# Reshaping a minibinder's interface with an ArnR1-like protein

The starting design is a 66-residue minibinder that lays its second and third helices, and the loop between them, against an ArnR1-like winged helix-turn-helix domain-containing protein from Methanococcus voltae. All structures and binding effects described here are predicted by computation rather than measured in the laboratory.

Target sequence: MNKSKIYKMISKEDFELLEDYTIFYKLLDDISYYKLLNNMYELDDYLSNSEISRYVLNNRLKTDMINTLLTLELINYKTHNKSIFSNKTSYKLSDFGKMVFEEYKKDKGYR

Starting binder: MRTLRALSPEQRRKVLDRFSGEPPVFQLLVQFVLRRVARQPEFSDEERAEAAIAWLEILKERFEAR

Structure prediction before any mutation:
Amino acid sequence: MNKSKIYKMISKEDFELLEDYTIFYKLLDDISYYKLLNNMYELDDYLSNSEISRYVLNNRLKTDMINTLLTLELINYKTHNKSIFSNKTSYKLSDFGKMVFEEYKKDKGYR
Amino acid sequence: MRTLRALSPEQRRKVLDRFSGEPPVFQLLVQFVLRRVARQPEFSDEERAEAAIAWLEILKERFEAR
Repeated sequence: MNKSKIYKMISKEDFELLEDYTIFYKLLDDISYYKLLNNMYELDDYLSNSEISRYVLNNRLKTDMINTLLTLELINYKTHNKSIFSNKTSYKLSDFGKMVFEEYKKDKGYR
Repeated sequence: MRTLRALSPEQRRKVLDRFSGEPPVFQLLVQFVLRRVARQPEFSDEERAEAAIAWLEILKERFEAR
């Protein structure tokens, strides 16, 4: 096993993040994450950054939530350039995010 | 920015079969690792499959040691 070669392909930060691979379930035990992902799952379409605000208390918590979901690849994004100074970003559940959400619901006995 | 290249169907199946007996939550981890190695198109499919298996074995061992 060549650890140096492994780290070239997959970062040390990813190893540390996934040392507890139940992270996917622990994340969804947070009601804010669950409600957001459930809405994205039922909609199967993009939500704007402003539409996501209804699931969090403030912009800092929203930024943290979005970054976490992107890091775990549970959501995808798209950006629409309005001008050189203005972009509009929307987010949608990824295929992997759908797998995670479906498995979480099955494990917890949801329909 | 980065070009993504998924493992060949043969090498992807090798990884999936290696861990097919693991719990469903571990299968999600396998899927995640397969997505991460797709970000490294400069390595061969065999090299990336070996890296994925090695990573997953390390993670599994750490949890079983608890």

Binder helix 2 sets Leu28 and Phe32 against a hydrophobic patch around target Phe24 and Phe96, while its arginines pair with target Asp14 and Glu73. The loop and helix 3 cover the target's N-terminal region. Every replacement is made in the binder, and each mutant is compared with the parent, the best design up to that point.

## Helix 2 and its neighbours on helix 3

Consider Phe26→Tyr. Predicted affinity falls far below the parent's. Phe26 rests against target Tyr21, and the added hydroxyl may be hard to accommodate there. The mutant cannot be placed reliably on the target, so the cause stays uncertain.

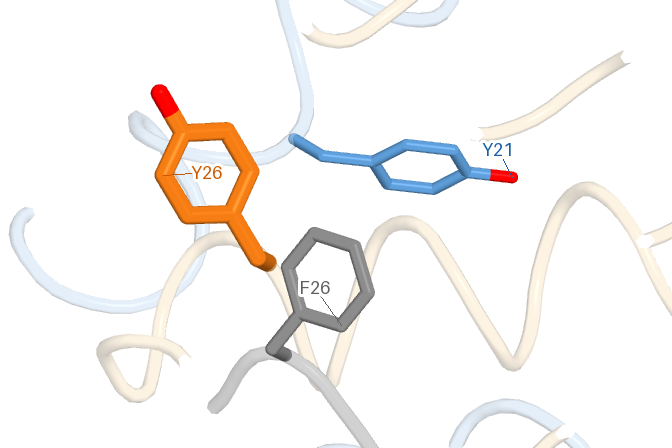
Phe26→Tyr beside target Tyr21, with the old side chain gray, the new one orange and target residues blue. These views use one predicted model apiece and draw its polar contacts as dashes; the text counts only contacts that most of the models share.

For the Arg36→Phe + Arg48→Pro mutant, predicted binding deteriorates. Arg36 forms salt bridges with target Asp14 and Glu73 and hydrogen-bonds to the Thr71 backbone, while Arg48 lies against target Met9. Phenylalanine cannot supply those polar bonds, and proline tends to break helices. Either could explain the loss, and no dependable binding mode emerges.

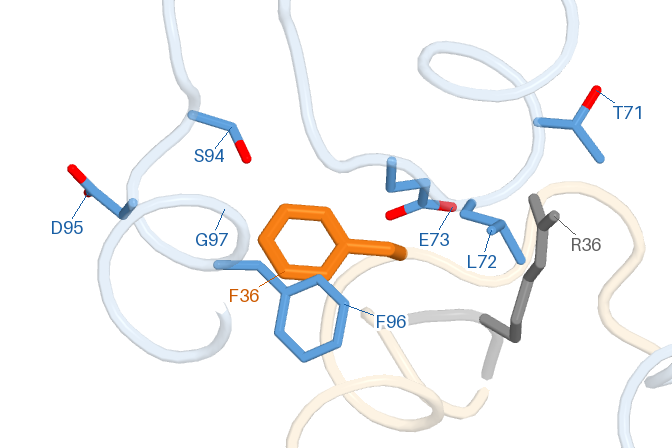
Arg36→Phe, laid onto the parent's pose, near target Thr71, Leu72, Glu73 and Phe96.

Leu28→Ala + Phe63→Leu sends predicted binding sharply down. Leu28 nestles among target Phe24, Met99, Val100 and Glu103, and Phe63 meets target Tyr21. Both replacements remove hydrophobic surface, a plausible cost, but their shares cannot be separated and the mutant's position is uncertain.

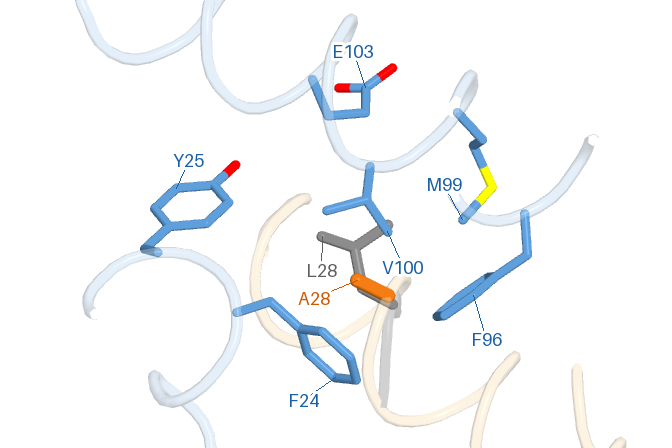
Leu28→Ala among target Phe24, Phe96, Met99, Val100 and Glu103.

Should Pro24→His + Arg35→His be made, recognition of the target is expected to deteriorate greatly. Pro24 touches target Glu103, while Arg35 lies along target Phe96 and pairs with Glu73. Histidine, shorter than arginine and mostly neutral, probably cannot keep that salt bridge, though the change at 24 may also count. The complex is too uncertain to tell.

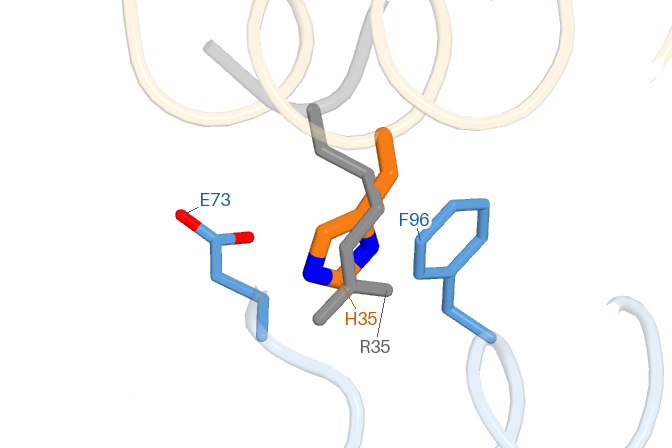
Arg35→His beside target Glu73 and Phe96.

In the modelled complex, the Arg35→Asp + Leu59→Val mutant binds far less favorably than the parent. Aspartate puts a negative charge where Arg35 pairs with target Glu73, inviting repulsion. Valine shortens a side chain that reaches target Leu18. Both are plausible penalties, although no reliable pose shows them.

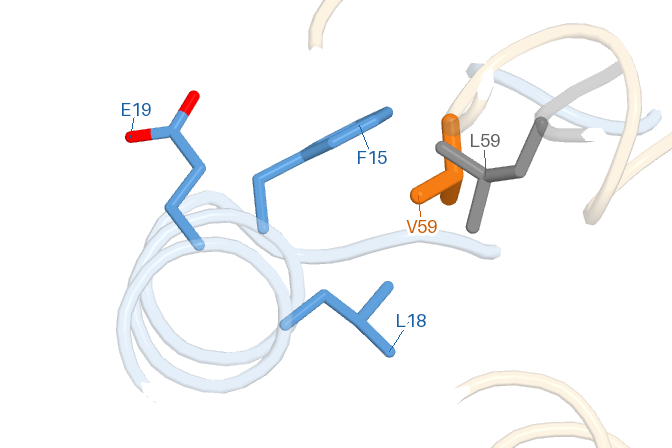
Leu59→Val near target Phe15, Leu18 and Glu19.

Consider Phe32→Met + Ala51→Leu. Predicted affinity drops steeply, and the placement again becomes doubtful. Phe32 sits among target Leu18, Phe24, Leu72, Glu73 and Phe96, a site that flexible methionine may fill less well than a flat ring. Leucine might also crowd target Met9, which Ala51 already touches.

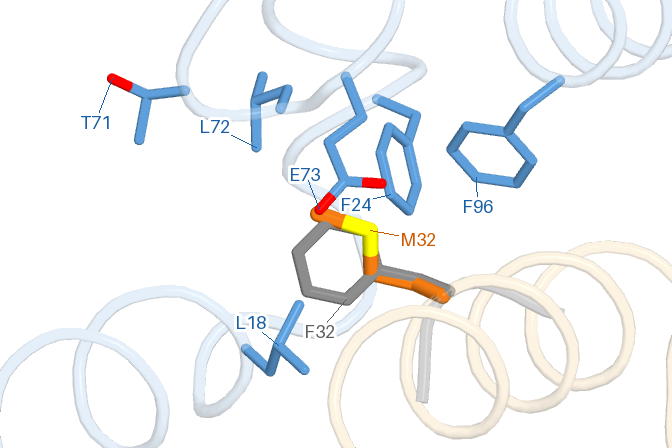
Phe32→Met among target Leu18, Phe24, Leu72, Glu73 and Phe96.

## Facing target Lys5, Tyr21 and Ile10

For the Glu47→Asp mutant, predicted binding persists essentially unchanged. The shorter acid keeps both the contact and the salt bridge with target Lys5, whose flexible side chain presumably absorbs the difference. The parent keeps its glutamate.

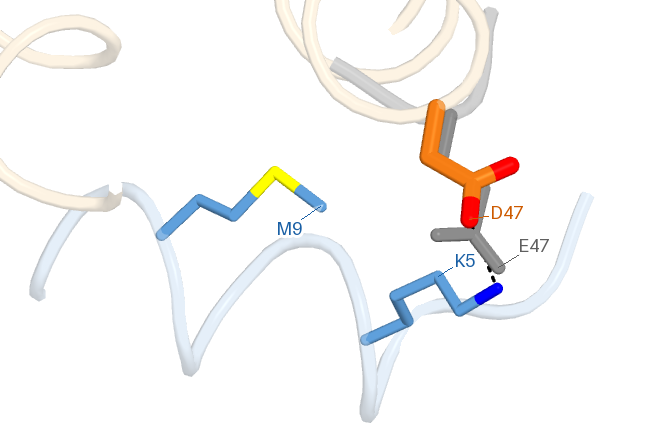
Glu47→Asp near target Lys5 and Met9.

Val25→Ile leaves predicted binding about level. Isoleucine retains valine's contacts with target Tyr21 and Tyr25 and adds Thr22, but binder Phe26 loses its contact with target Tyr21. Gain and loss may cancel, and valine stays.

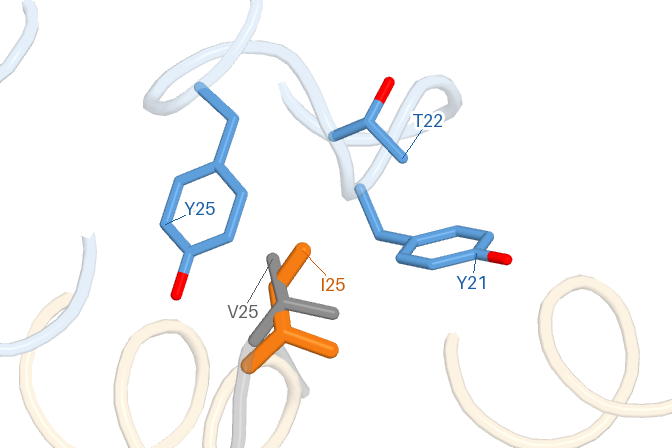
Val25→Ile beside target Tyr21, Thr22 and Tyr25.

Should Val33→Ala be made, recognition is expected to continue much as before. Val33 only grazes target Ile10, so little seems to be lost when alanine withdraws from it. Binder Leu29 meanwhile picks up target Phe24. The starting design remains the parent.

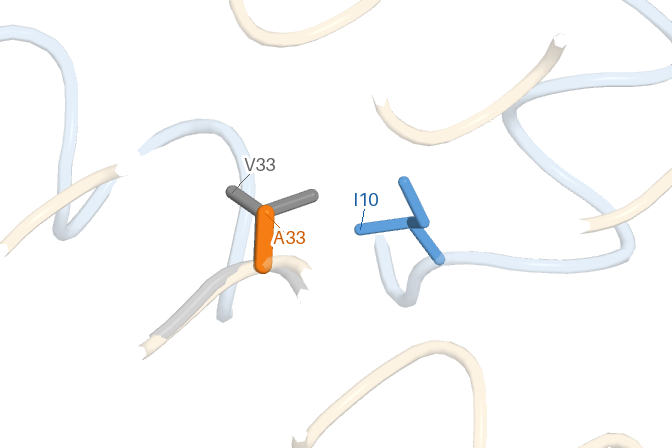
Val33→Ala near target Ile10.

## The loop and helix 3

In the modelled complex, the Gln40→His + Ala54→Arg mutant binds far more favorably than the parent. Gln40 touches target Met9 and hydrogen-bonds to its backbone. Histidine keeps both interactions and also bonds to the backbone of target Lys8. Arg54 retains alanine's contact with target Ile6 but gives up Met1. Elsewhere, binder Phe43 gains target Lys8, and binder Phe63 gains target Thr22. A better-anchored loop is an attractive explanation, but neither replacement is tested alone. Both pass into the new parent.

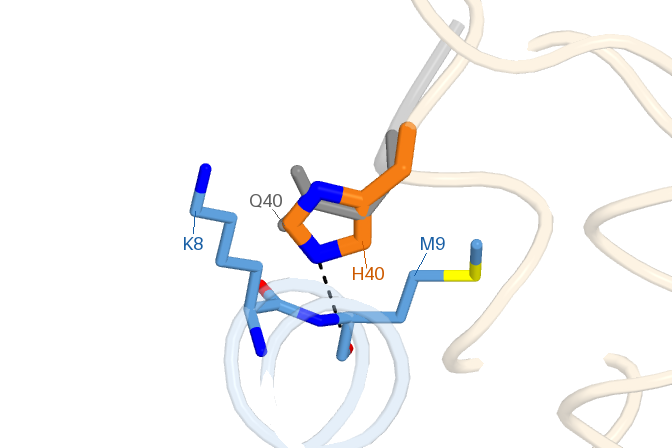
Gln40→His beside target Lys8 and Met9.

Consider Leu59→Trp. Predicted affinity rises above the parent's, and this mutant becomes the parent in turn. Leucine here touches target Phe15 and Leu18. Tryptophan keeps Phe15, reaches Tyr21 and hydrogen-bonds to the Leu18 backbone, a combination suited to a large ring with an NH donor. Binder Val25, Leu28 and Val33 also gain contacts. Together these apparently outweigh lost contacts at binder Phe32 and Trp55 and the broken salt bridge between binder Arg62 and target Glu19.

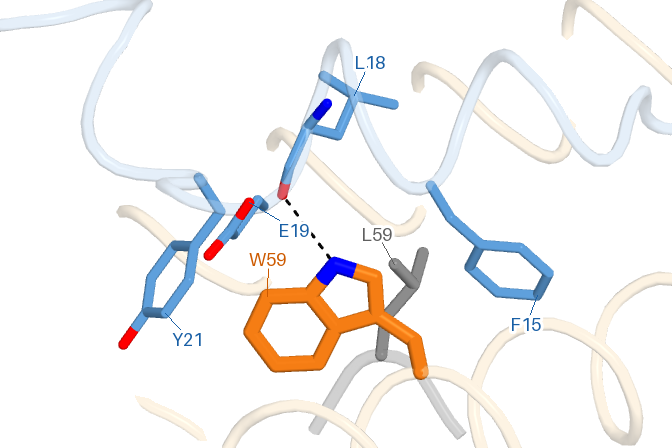
Leu59→Trp among target Phe15, Leu18, Glu19 and Tyr21.

For the Arg48→Met mutant, predicted binding deteriorates severely. Arginine lies against target Met9, which methionine only brushes despite being more hydrophobic. Binder Phe43 loses target Lys8, and binder Leu28 and Arg36 also shed contacts, while Phe32, Trp55 and Trp59 gain some. Arg48 may help seat the loop, but these shifts do not fully explain so large a drop.

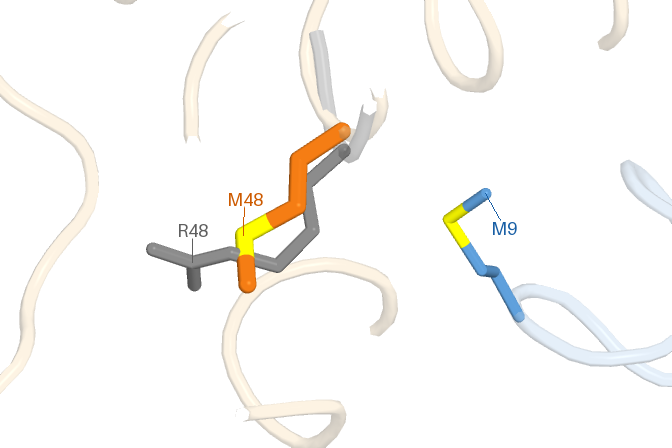
Arg48→Met beside target Met9.

Phe43→Ala takes predicted binding far below the parent's. The phenyl ring spans target Lys5, Lys8 and Met9, whereas alanine reaches only Met9. Binder Glu47 also loses its packing against target Met1 and Lys5. The ring probably provides a platform for the nonpolar stems of the lysines, and small gains elsewhere do not replace it.

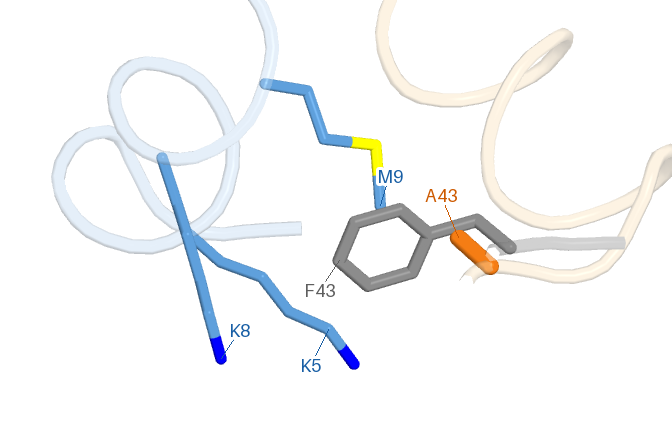
Phe43→Ala near target Lys5, Lys8 and Met9.

Should Glu50→Met + Ala51→Val be made, recognition is expected to suffer greatly. Methionine still touches target Met1 but cannot keep glutamate's hydrogen bond to its backbone. Valine adds target Ile10 to alanine's contacts with Met1, Ile6 and Met9, while binder Val25, Leu28 and Val33 each lose a contact. The missing bond, crowding at 51 or both could be responsible. Extra contact need not mean a better fit.

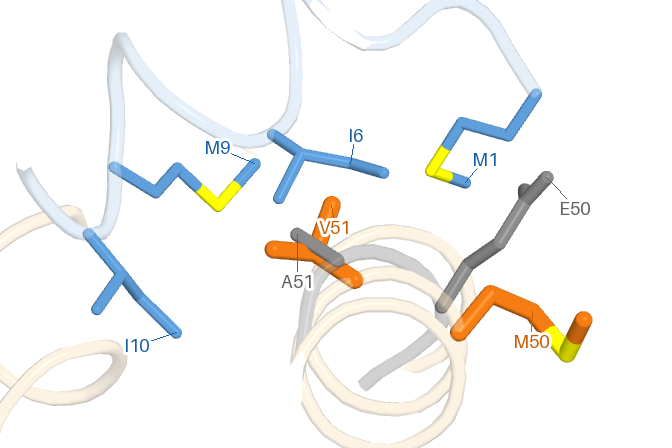
Glu50→Met + Ala51→Val near target Met1, Ile6, Met9 and Ile10.

## The edges of the interface

In the modelled complex, the Pro24→Tyr mutant binds less favorably than the parent. Tyrosine presses against target Glu103, which proline now only skims, but binder Arg66 loses its salt bridge with target Glu19. Proline may help shape the start of helix 2, which would also fit the earlier mutant containing His24.

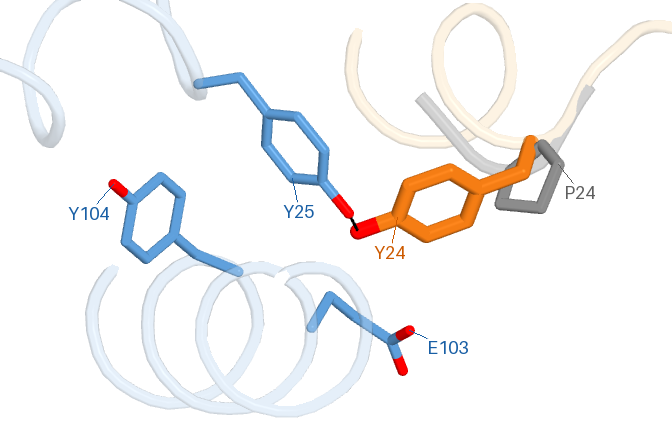
Pro24→Tyr near target Tyr25, Glu103 and Tyr104.

Consider Phe63→Tyr. Predicted affinity is about the same as the parent's. The ring trades target Phe15 and Glu19 for Tyr21, while binder Val25 loses target Thr22 and binder Leu29 loses target Tyr21. This site seems to accept either aromatic side chain, and phenylalanine is retained.

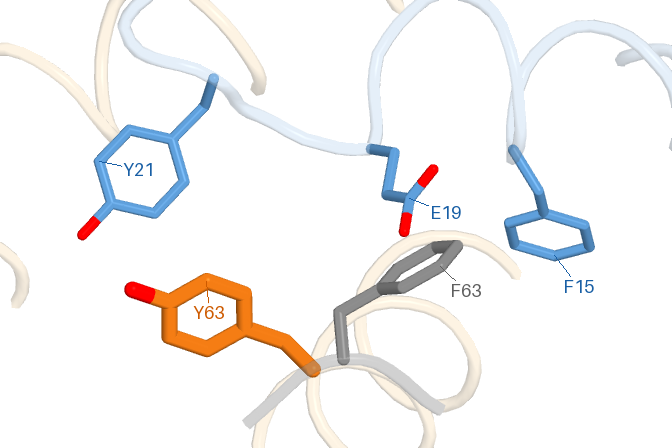
Phe63→Tyr among target Phe15, Glu19 and Tyr21.

For the His40→Met mutant, predicted binding deteriorates sharply. Methionine still touches target Met9 but loses the hydrogen bonds to the Lys8 and Met9 backbone. Binder Val33, Arg36 and Val37 all lose target Ile10, although binder Phe32 and Trp59 gain contacts. Since glutamine and histidine both bond to the backbone here, the site appears to need a hydrogen-bond donor.

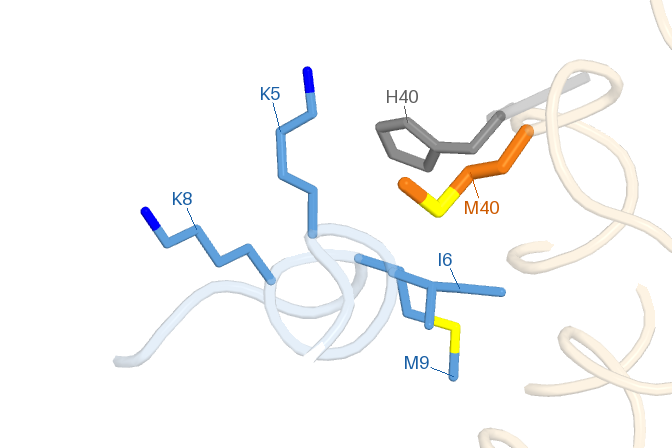
His40→Met near target Lys5, Ile6, Lys8 and Met9.

## What the target asks of a binder

The best design overall carries Gln40→His + Ala54→Arg + Leu59→Trp. Its interface is modelled with confidence, and it is predicted to bind far better than the starting design.

Final binder: MRTLRALSPEQRRKVLDRFSGEPPVFQLLVQFVLRRVARHPEFSDEERAEAAIRWLEIWKERFEAR

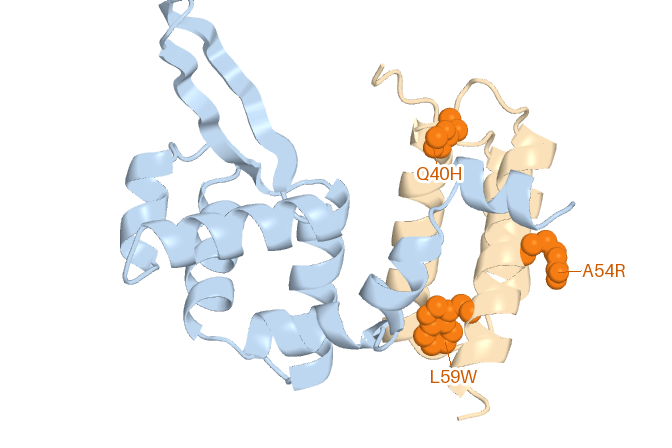
The final complex, with the target pale blue, the binder pale orange and the side chains that differ from the start as orange spheres.

Around the target's N-terminal helix, the predictions favor a hydrogen-bond donor at binder position 40, an aromatic ring at 43 and arginine at 48. Arg54 is favored in company with His40. Farther along helix 3, they favor tryptophan at 59, spanning target Phe15 and Tyr21 while bonding to the backbone.

On helix 2, they favor keeping Pro24 and Phe26. Evidence from paired replacements also supports Leu28 and Phe32 on the hydrophobic patch and arginines at 35 and 36 facing the target's acids, as well as Glu50 and a small residue at 51 on helix 3. The conservative replacements tried at 25, 33, 47 and 63 make little predicted difference.

The changes to avoid, by these predictions, are exchanging hydrogen-bonding or charged contacts for purely hydrophobic ones, shrinking well-seated hydrophobic side chains, placing an acid opposite target Glu73, and putting tyrosine at binder position 24 or 26.